The target is a transcriptional regulator from Bacillales, or possibly one domain of it.

Target sequence: MTRQELQKLLTKKRTNLGYTHQEIADLLGTGITRQYYGMIEKGERRPSVNIAKKLGELLGINWTVFFE

Starting nanobody, numbered sequentially along the chain: EVQLVESGGGLVQPGGSLRLSCAASGFTDGILAVAWFRQAPGKEREFVAESWRSGVTDYGASVVGRFTMSRDDSKNTVYLQMNSLRAEDTAVYYCAAVVRGRSGRATEYWGQGTLVTVSS

Predicted structure:
Amino acid sequence: MTRQELQKLLTKKRTNLGYTHQEIADLLGTGITRQYYGMIEKGERRPSVNIAKKLGELLGINWTVFFE
Amino acid sequence: EVQLVESGGGLVQPGGSLRLSCAASGFTDGILAVAWFRQAPGKEREFVAESWRSGVTDYGASVVGRFTMSRDDSKNTVYLQMNSLRAEDTAVYYCAAVVRGRSGRATEYWGQGTLVTVSS
């Protein structure tokens, strides 16, 4: 999956569920800022496996998409 | 809506052990994760541990190796096994849940807390 395809998928899932970047960051835990999540969504930063799995549960996607 | 009730707090000696319980009721099918936090007098609330439905389990640096989460899905209850307790573990312990509603949006629910005192 390309960086642009991943960004479109993440943006679509998040907005369809009604989350802001800040809300995702809050739900991921104390080590994650709004800006950090924004970098993940843009494909500028790859999350750890643990963060990827949490995002998969929050967004309803397969966490392995972050590592393909 | 989800309701969380903590129990198992009390007075314990340094080096001792204690098991906390967090029983969930209400719309428990939407629970994605349960976490423990603690707040000592005069301090900020501190992350202790979390368990996600996916199986992800994380611990705060101050408790890793000493505390263990487990759960019994049949009872909608999570546990925090606390071993090798120290005076600095004295705090009110709160459980919290990340819950996905029918709209698909997640929110947090909190229990009222249970006091753990570690004192010789």
């Amino acid at each position: 999956m390309t960086r642009q395809e991943l960004q479109k998928l993440l943006t679509k899932k998040r907005t369809n569920l009604g989350y802001t970047h800040q809300e995702i960051a809050d739900l991921l835990g104390t080590g994650i800022t709004r800006q950090y999540y924004g970098m993940i969504e843009k494909g500028e930063r790859r999350p750890s496996v643990n963060i990827a799995k949490k995002l998969g549960e929050l967004l309803g996607i397969n966490w392995t998409v972050f590592f393909e | 809506e989800v309701q969380l009730v903590e129990s198992g707090g009390g007075l314990v000696q340094p080096g001792g052990s204690l098991r906390l319980s967090c029983a969930a009721s209400g719309f428990t099918d939407g629970i994605l994760a349960v976490a423990w936090f603690r707040q000592a007098p005069g301090k900020e609330r501190e992350f202790v541990a979390e368990s996600w439905r996916s199986g992800v389990t994380d611990y705060g640096a101050s408790v890793v190796g000493r505390f263990t989460m487990s759960r019994d899905d049949s009872k909608n209850t999570v546990y925090l096994q606390m071993n090798s307790l120290r005076a600095e573990d004295t705090a009110v312990y709160y459980c919290a849940a990340v819950v996905r509603g029918r709209s698909g949006r997640a929110t947090e629910y909190w229990g009222q807390g249970t006091l753990v005192t570690v004192s010789s």

All structures and effects described here come from computation, not from experiment.

## Mutant 1

Problem: The starting nanobody is the first template. What does the CDR3 swap S103F do to it?

Solution: It brings a large predicted loss. Both side chains only graze target L17, while binder S54 and D58 each lose a hydrogen bond, so the harm may be indirect.

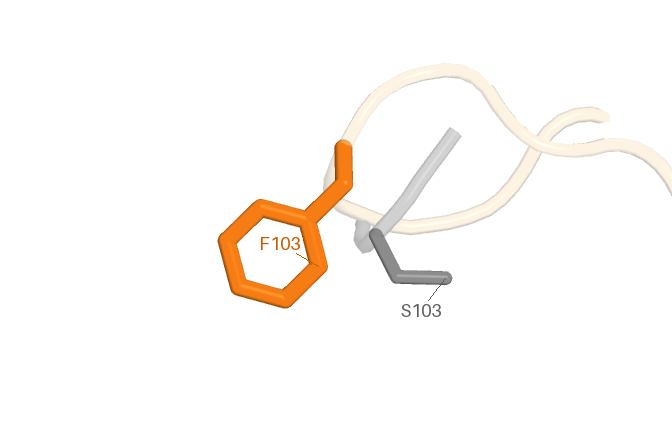
S103F, with the old side chain gray and the new orange; target residues, blue elsewhere, are too distant to appear. Throughout, dashed lines are the polar contacts of just the one model drawn; only those that persist from model to model count as bonds in the text.

## Mutant 2

Problem: What follows from S54A in CDR2?

Solution: The swap is computed to be strongly unfavorable. Serine packs against target E57 and hydrogen-bonds to it through backbone and side chain. Alanine lacks the hydroxyl, but the mutant cannot be placed reliably, leaving the cause uncertain.

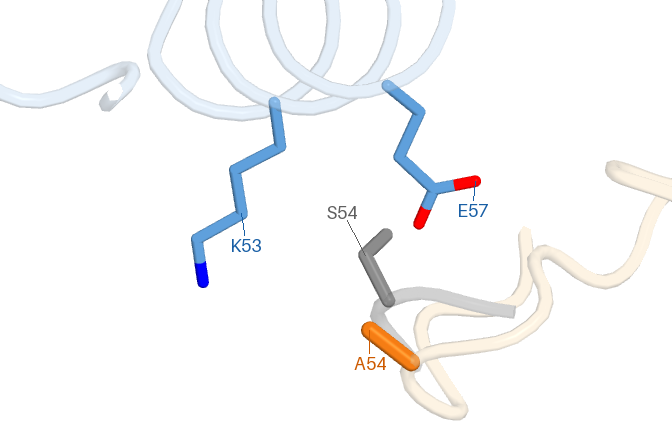
S54A overlaid on the template's pose, near target K53 and E57.

## Mutant 3

Problem: How does W52D+D58N in CDR2 fare?

Solution: A loss is predicted, with a different pose. Binder W52 lies against target K54, E57 and L58, while D58 bonds to target N50 and K54. The replacements keep none of this, suggesting that the aromatic surface, the charge at 58, or both matter.

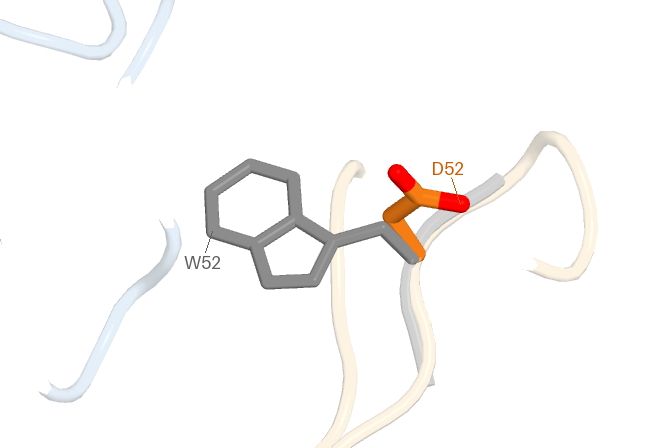
W52D, with the old binder overlaid on the new pose and no target residue in range.

## Mutant 4

Problem: What comes of V98I+R105K in CDR3?

Solution: The pair is computed to be favorable and becomes the template. Isoleucine still rests on target L27. Lysine keeps arginine's contacts with target G18, Y19 and E23, adding packing on G18. A closer fit may outweigh binder D58's lost bonds, though neither swap is tested alone.

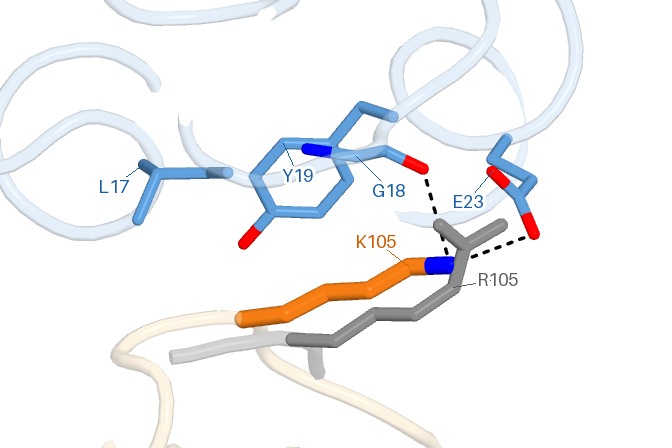
R105K beside target L17, G18, Y19 and E23.

## Mutant 5

Problem: How does the template respond to S54H+K105P?

Solution: The predicted loss is large, and no dependable pose emerges. Proline restricts the CDR3 backbone and cannot replace lysine's salt bridge to target E23, though histidine could also disturb the contact with target E57.

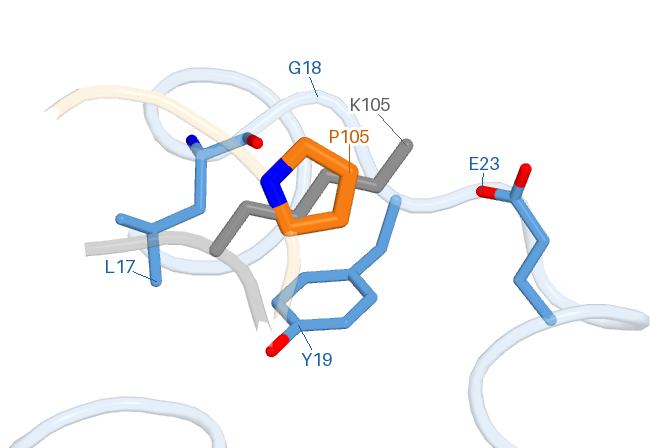
K105P with target L17, G18, Y19 and E23.

## Mutant 6

Problem: V56T trades a CDR2 methyl for a hydroxyl. What happens?

Solution: This is computed to be highly unfavorable. Valine packs against target N50 and K53, whereas threonine only brushes N50, and binder S54 loses its backbone hydrogen bond. Since the shapes are similar, polarity is the likely cause.

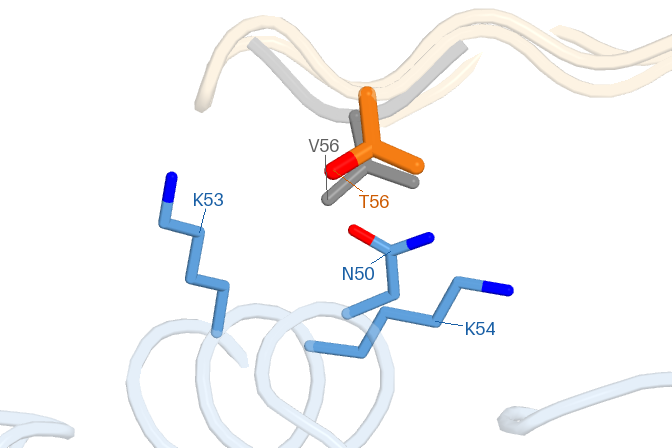
V56T near target N50, K53 and K54.

## Mutant 7

Problem: What is the effect of L32Y+G104V+A106F, spanning CDR1 and CDR3?

Solution: A large loss is predicted. In the template, L32 meets target E57, G104 skims the surface, and the A106 backbone bonds to target Y19. Three larger residues may crowd the interface, but there is no trustworthy pose to check.

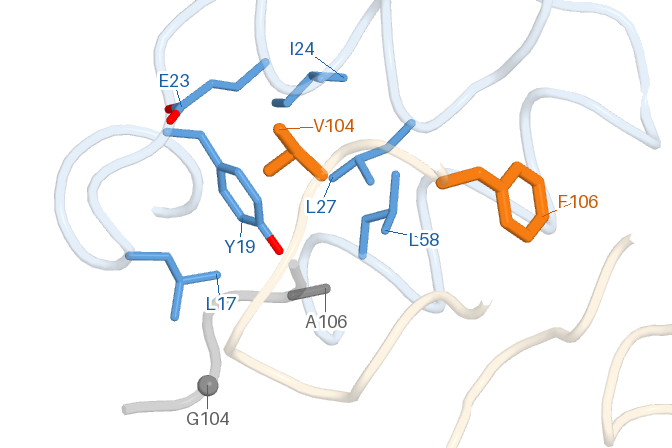
G104V and A106F overlaid on the template's pose, near target L17, Y19 and L58.

## Mutant 8

Problem: Does I98L+R100Y+S103T in CDR3 help or hurt?

Solution: It is computed to be unfavorable. Positions 98 and 103 keep their contacts. Tyrosine retains arginine's bond to the target E57 backbone and adds packing and a hydrogen bond, while binder L32 loses touch with E57. These contacts do not clearly explain the result.

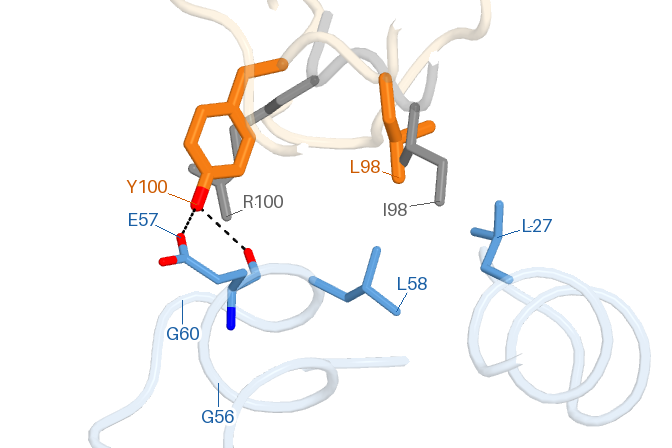
R100Y and I98L with target L27, E57 and L58.

## Mutant 9

Problem: What does L32K+R100N do?

Solution: It produces a large predicted loss. Lysine gains a salt bridge and a hydrogen bond with target E57, but asparagine has no steady contact where arginine bonds to the E57 backbone. Reach at position 100 may matter more than the added bonds.

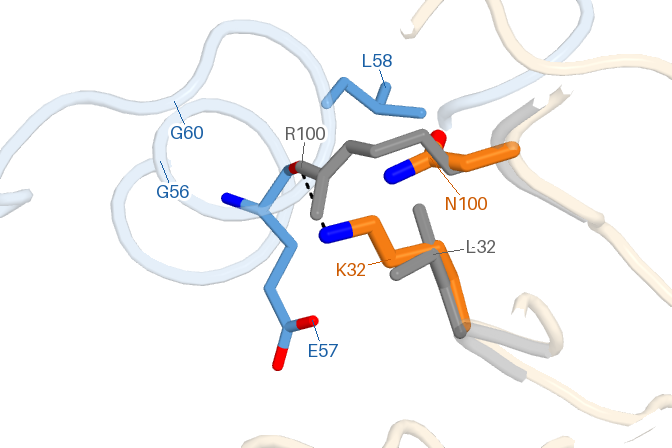
L32K and R100N near target G56, E57, L58 and G60.

## Mutant 10

Problem: How does S54E+V56W+I98L compare with the template?

Solution: It is computed to be very unfavorable, with no reliable placement. Glutamate might repel target E57, and tryptophan might not fit valine's spot against target N50 and K53. Leucine's share is unknown.

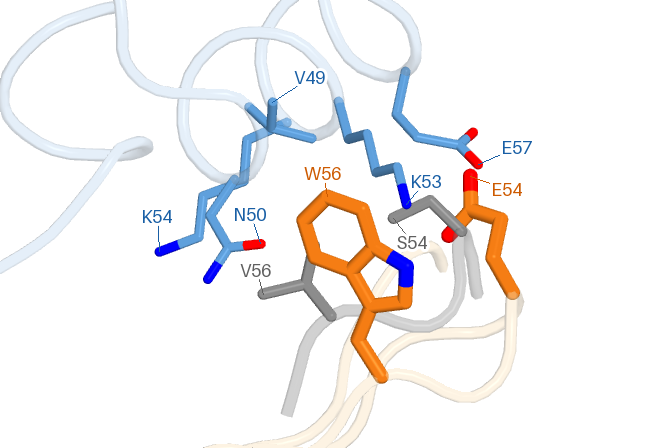
V56W and S54E overlaid on the template's pose, by target N50, K53, K54 and E57.

## Mutant 11

Problem: What happens with K105Q alone?

Solution: The result is a large predicted loss. Glutamine still bonds to the target G18 backbone and lies against Y19, but loses the G18 packing and E23 salt bridge. Both lysine and arginine form that bridge, so positive charge appears important.

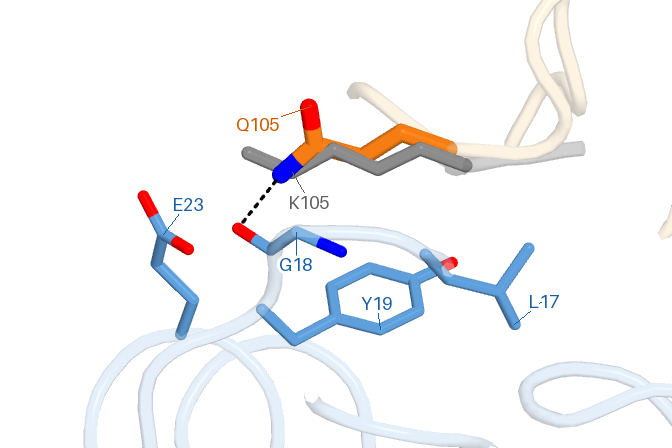
K105Q beside target G18, Y19 and E23.

## Mutant 12

Problem: Where does W52Y+S54G lead?

Solution: It leads to a large predicted loss and an unresolved pose. Tyrosine offers less surface than tryptophan to cover target K54, E57 and L58, and glycine may loosen CDR2. Either could be responsible.

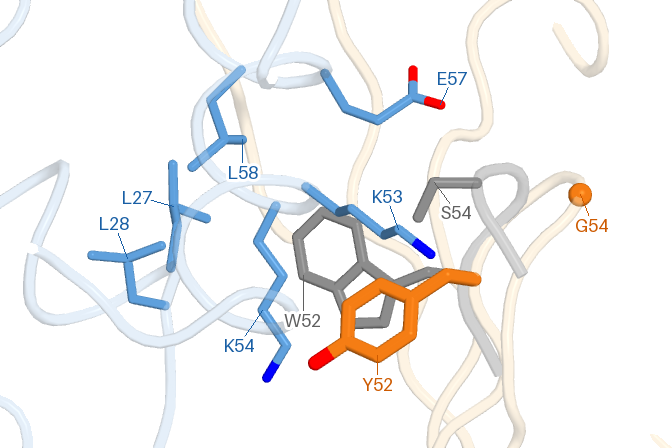
W52Y and S54G overlaid on the template's pose, near target K54, E57 and L58.

## Mutant 13

Problem: E108R reverses a charge in CDR3. What is the outcome?

Solution: A gain is predicted, and this mutant becomes the template. Glutamate has no lasting target contact, whereas arginine hydrogen-bonds to the backbone of target D26. Its length and ability to donate a bond to a carbonyl probably explain the benefit.

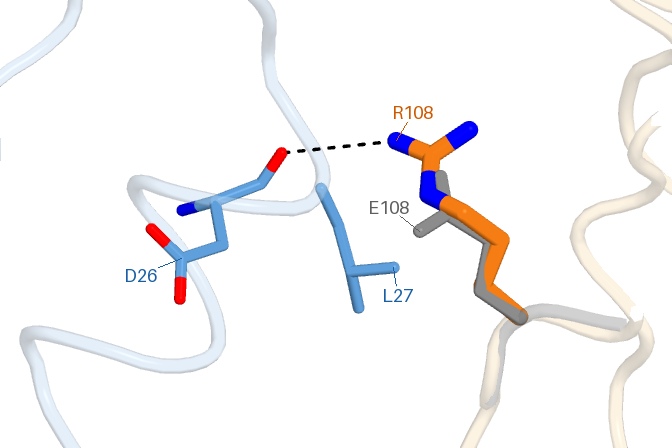
E108R with target D26 and L27.

## Mutant 14

Problem: What results from V56I+T57R+K105R?

Solution: The combination is computed to be unfavorable. Position 56 exchanges target K53 for K54, binder R57 finds no stable partner, and R105 keeps the bridge to target E23. Binder W52 and S54 stop packing on target E57, which suggests a disturbed CDR2 fit.

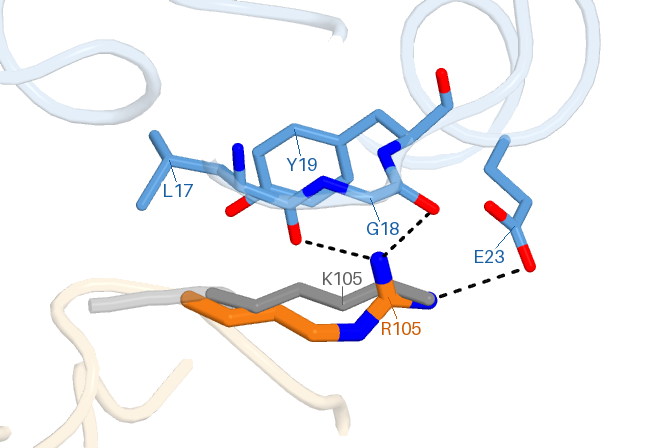
K105R near target L17, G18, Y19 and E23.

## Mutant 15

Problem: How does S54R+G104T+K105S turn out?

Solution: The predicted loss is large. Arginine gains a salt bridge to target E57, but serine forfeits the one to target E23, and binder E50 loses its bridge to target K54. Threonine only skims target L17. The broken charge pairs plausibly outweigh the new one.

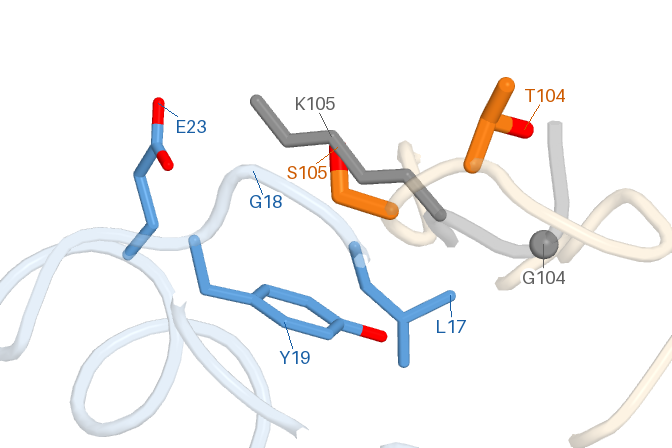
K105S and G104T with target L17, G18, Y19 and E23.

## Mutant 16

Problem: What does G104W+K105R+A106W bring to CDR3?

Solution: It is computed to be strongly unfavorable. Binder W106 newly reaches target E57 and L58, while W104 hardly engages. Positions 105 and 100 lose their bonds to the target backbone at G18 and E57, so the added bulk may displace the loop.

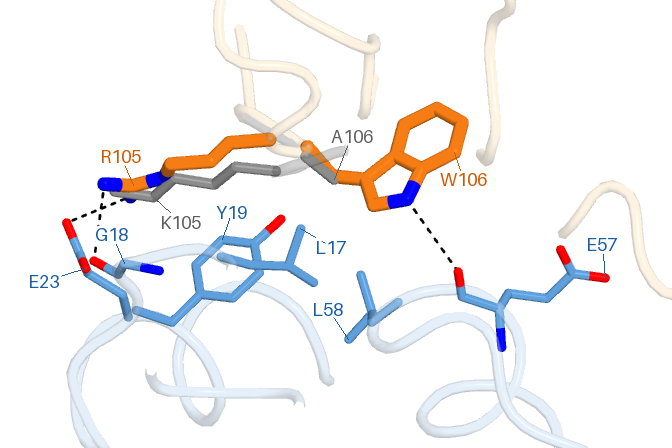
K105R and A106W among target Y19, E23, E57 and L58.

## Mutant 17

Problem: What is the effect of S54W?

Solution: The swap is computed to be roughly neutral, and the template stays. Tryptophan still packs against target E57, but the backbone hydrogen bond goes, as does binder V56's packing. Its broad surface may compensate.

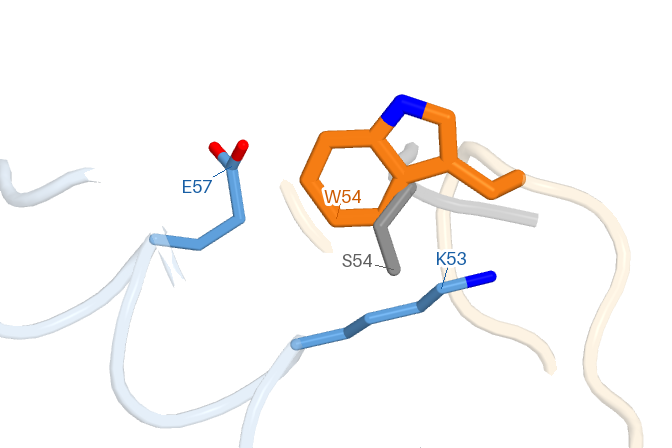
S54W beside target K53 and E57.

## Mutant 18

Problem: How does S54V+T57L+D58E in CDR2 fare?

Solution: It gives a predicted gain and becomes the template. Valine loses the backbone bond to target E57 but packs on both K53 and E57. The longer glutamate keeps the bridge to target K54 and adds a hydrogen bond to N50. Position 57 still makes no steady contact. No single swap can be credited.

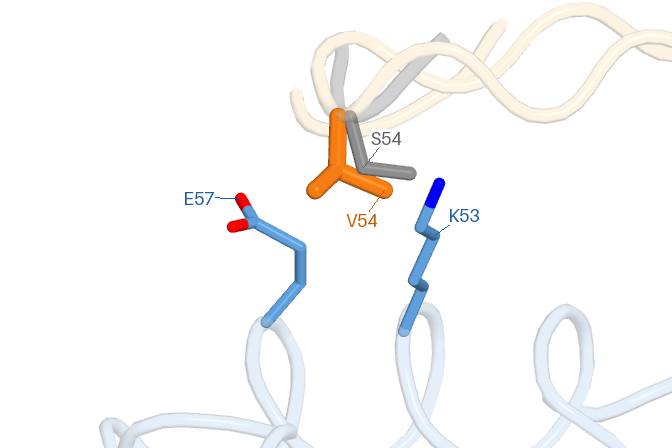
S54V beside target K53 and E57.

## Mutant 19

Problem: What follows from V56I+A106L?

Solution: The pair is computed to be highly unfavorable. Isoleucine again trades target K53 for K54, and leucine adds contact with target L58. Binder K105 stops packing on target G18 and R108 releases target D26, perhaps because the extra bulk shifts CDR3.

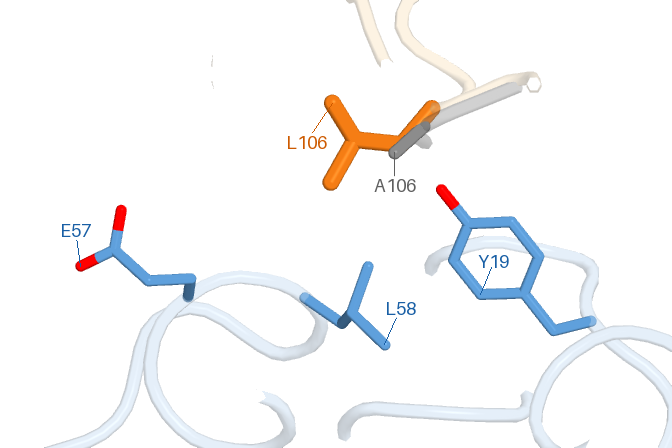
A106L with target Y19, E57 and L58.

## What this target wants

The best design carries S54V+T57L+D58E+V98I+R105K+E108R, a large predicted gain over the start, with a confidently modelled interface.

Final sequence: EVQLVESGGGLVQPGGSLRLSCAASGFTDGILAVAWFRQAPGKEREFVAESWRVGVLEYGASVVGRFTMSRDDSKNTVYLQMNSLRAEDTAVYYCAAIVRGRSGKATRYWGQGTLVTVSS

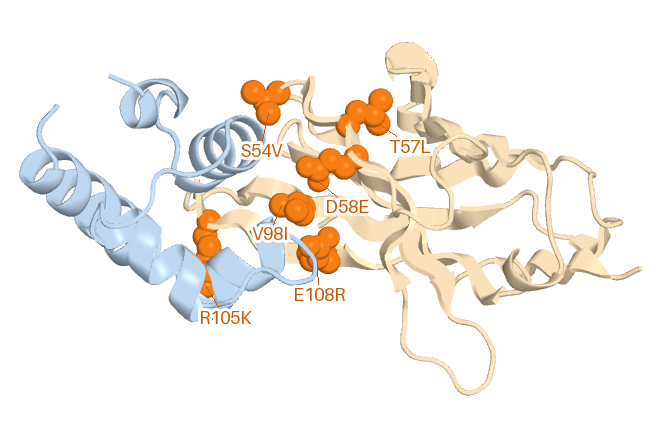
The final complex, with the target pale blue, the binder pale orange, and side chains changed from the start as orange spheres.

In CDR2, the predictions favor nonpolar packing along the target helix from N50 to L58, using a broad aromatic at binder position 52 and a compact valine at 56. Acidic residues at binder positions 50 and 58 pair with target K54. Position 54 accepts serine, valine or tryptophan in the settings tried, though alanine fares badly.

In CDR3, they favor an aliphatic residue at 98 against target L27, a positive charge at 105 for target E23, and long hydrogen-bond donors at 100 and 108 for the target backbone at E57 and D26.

They disfavor polar threonine at 56, an uncharged residue at 105 and phenylalanine at 103. Shrinking 52 or enlarging 56, 104 or 106 also accompanies predicted losses, though only in combined swaps. New contacts seldom appear to pay when they dislodge the ones holding CDR3 in place.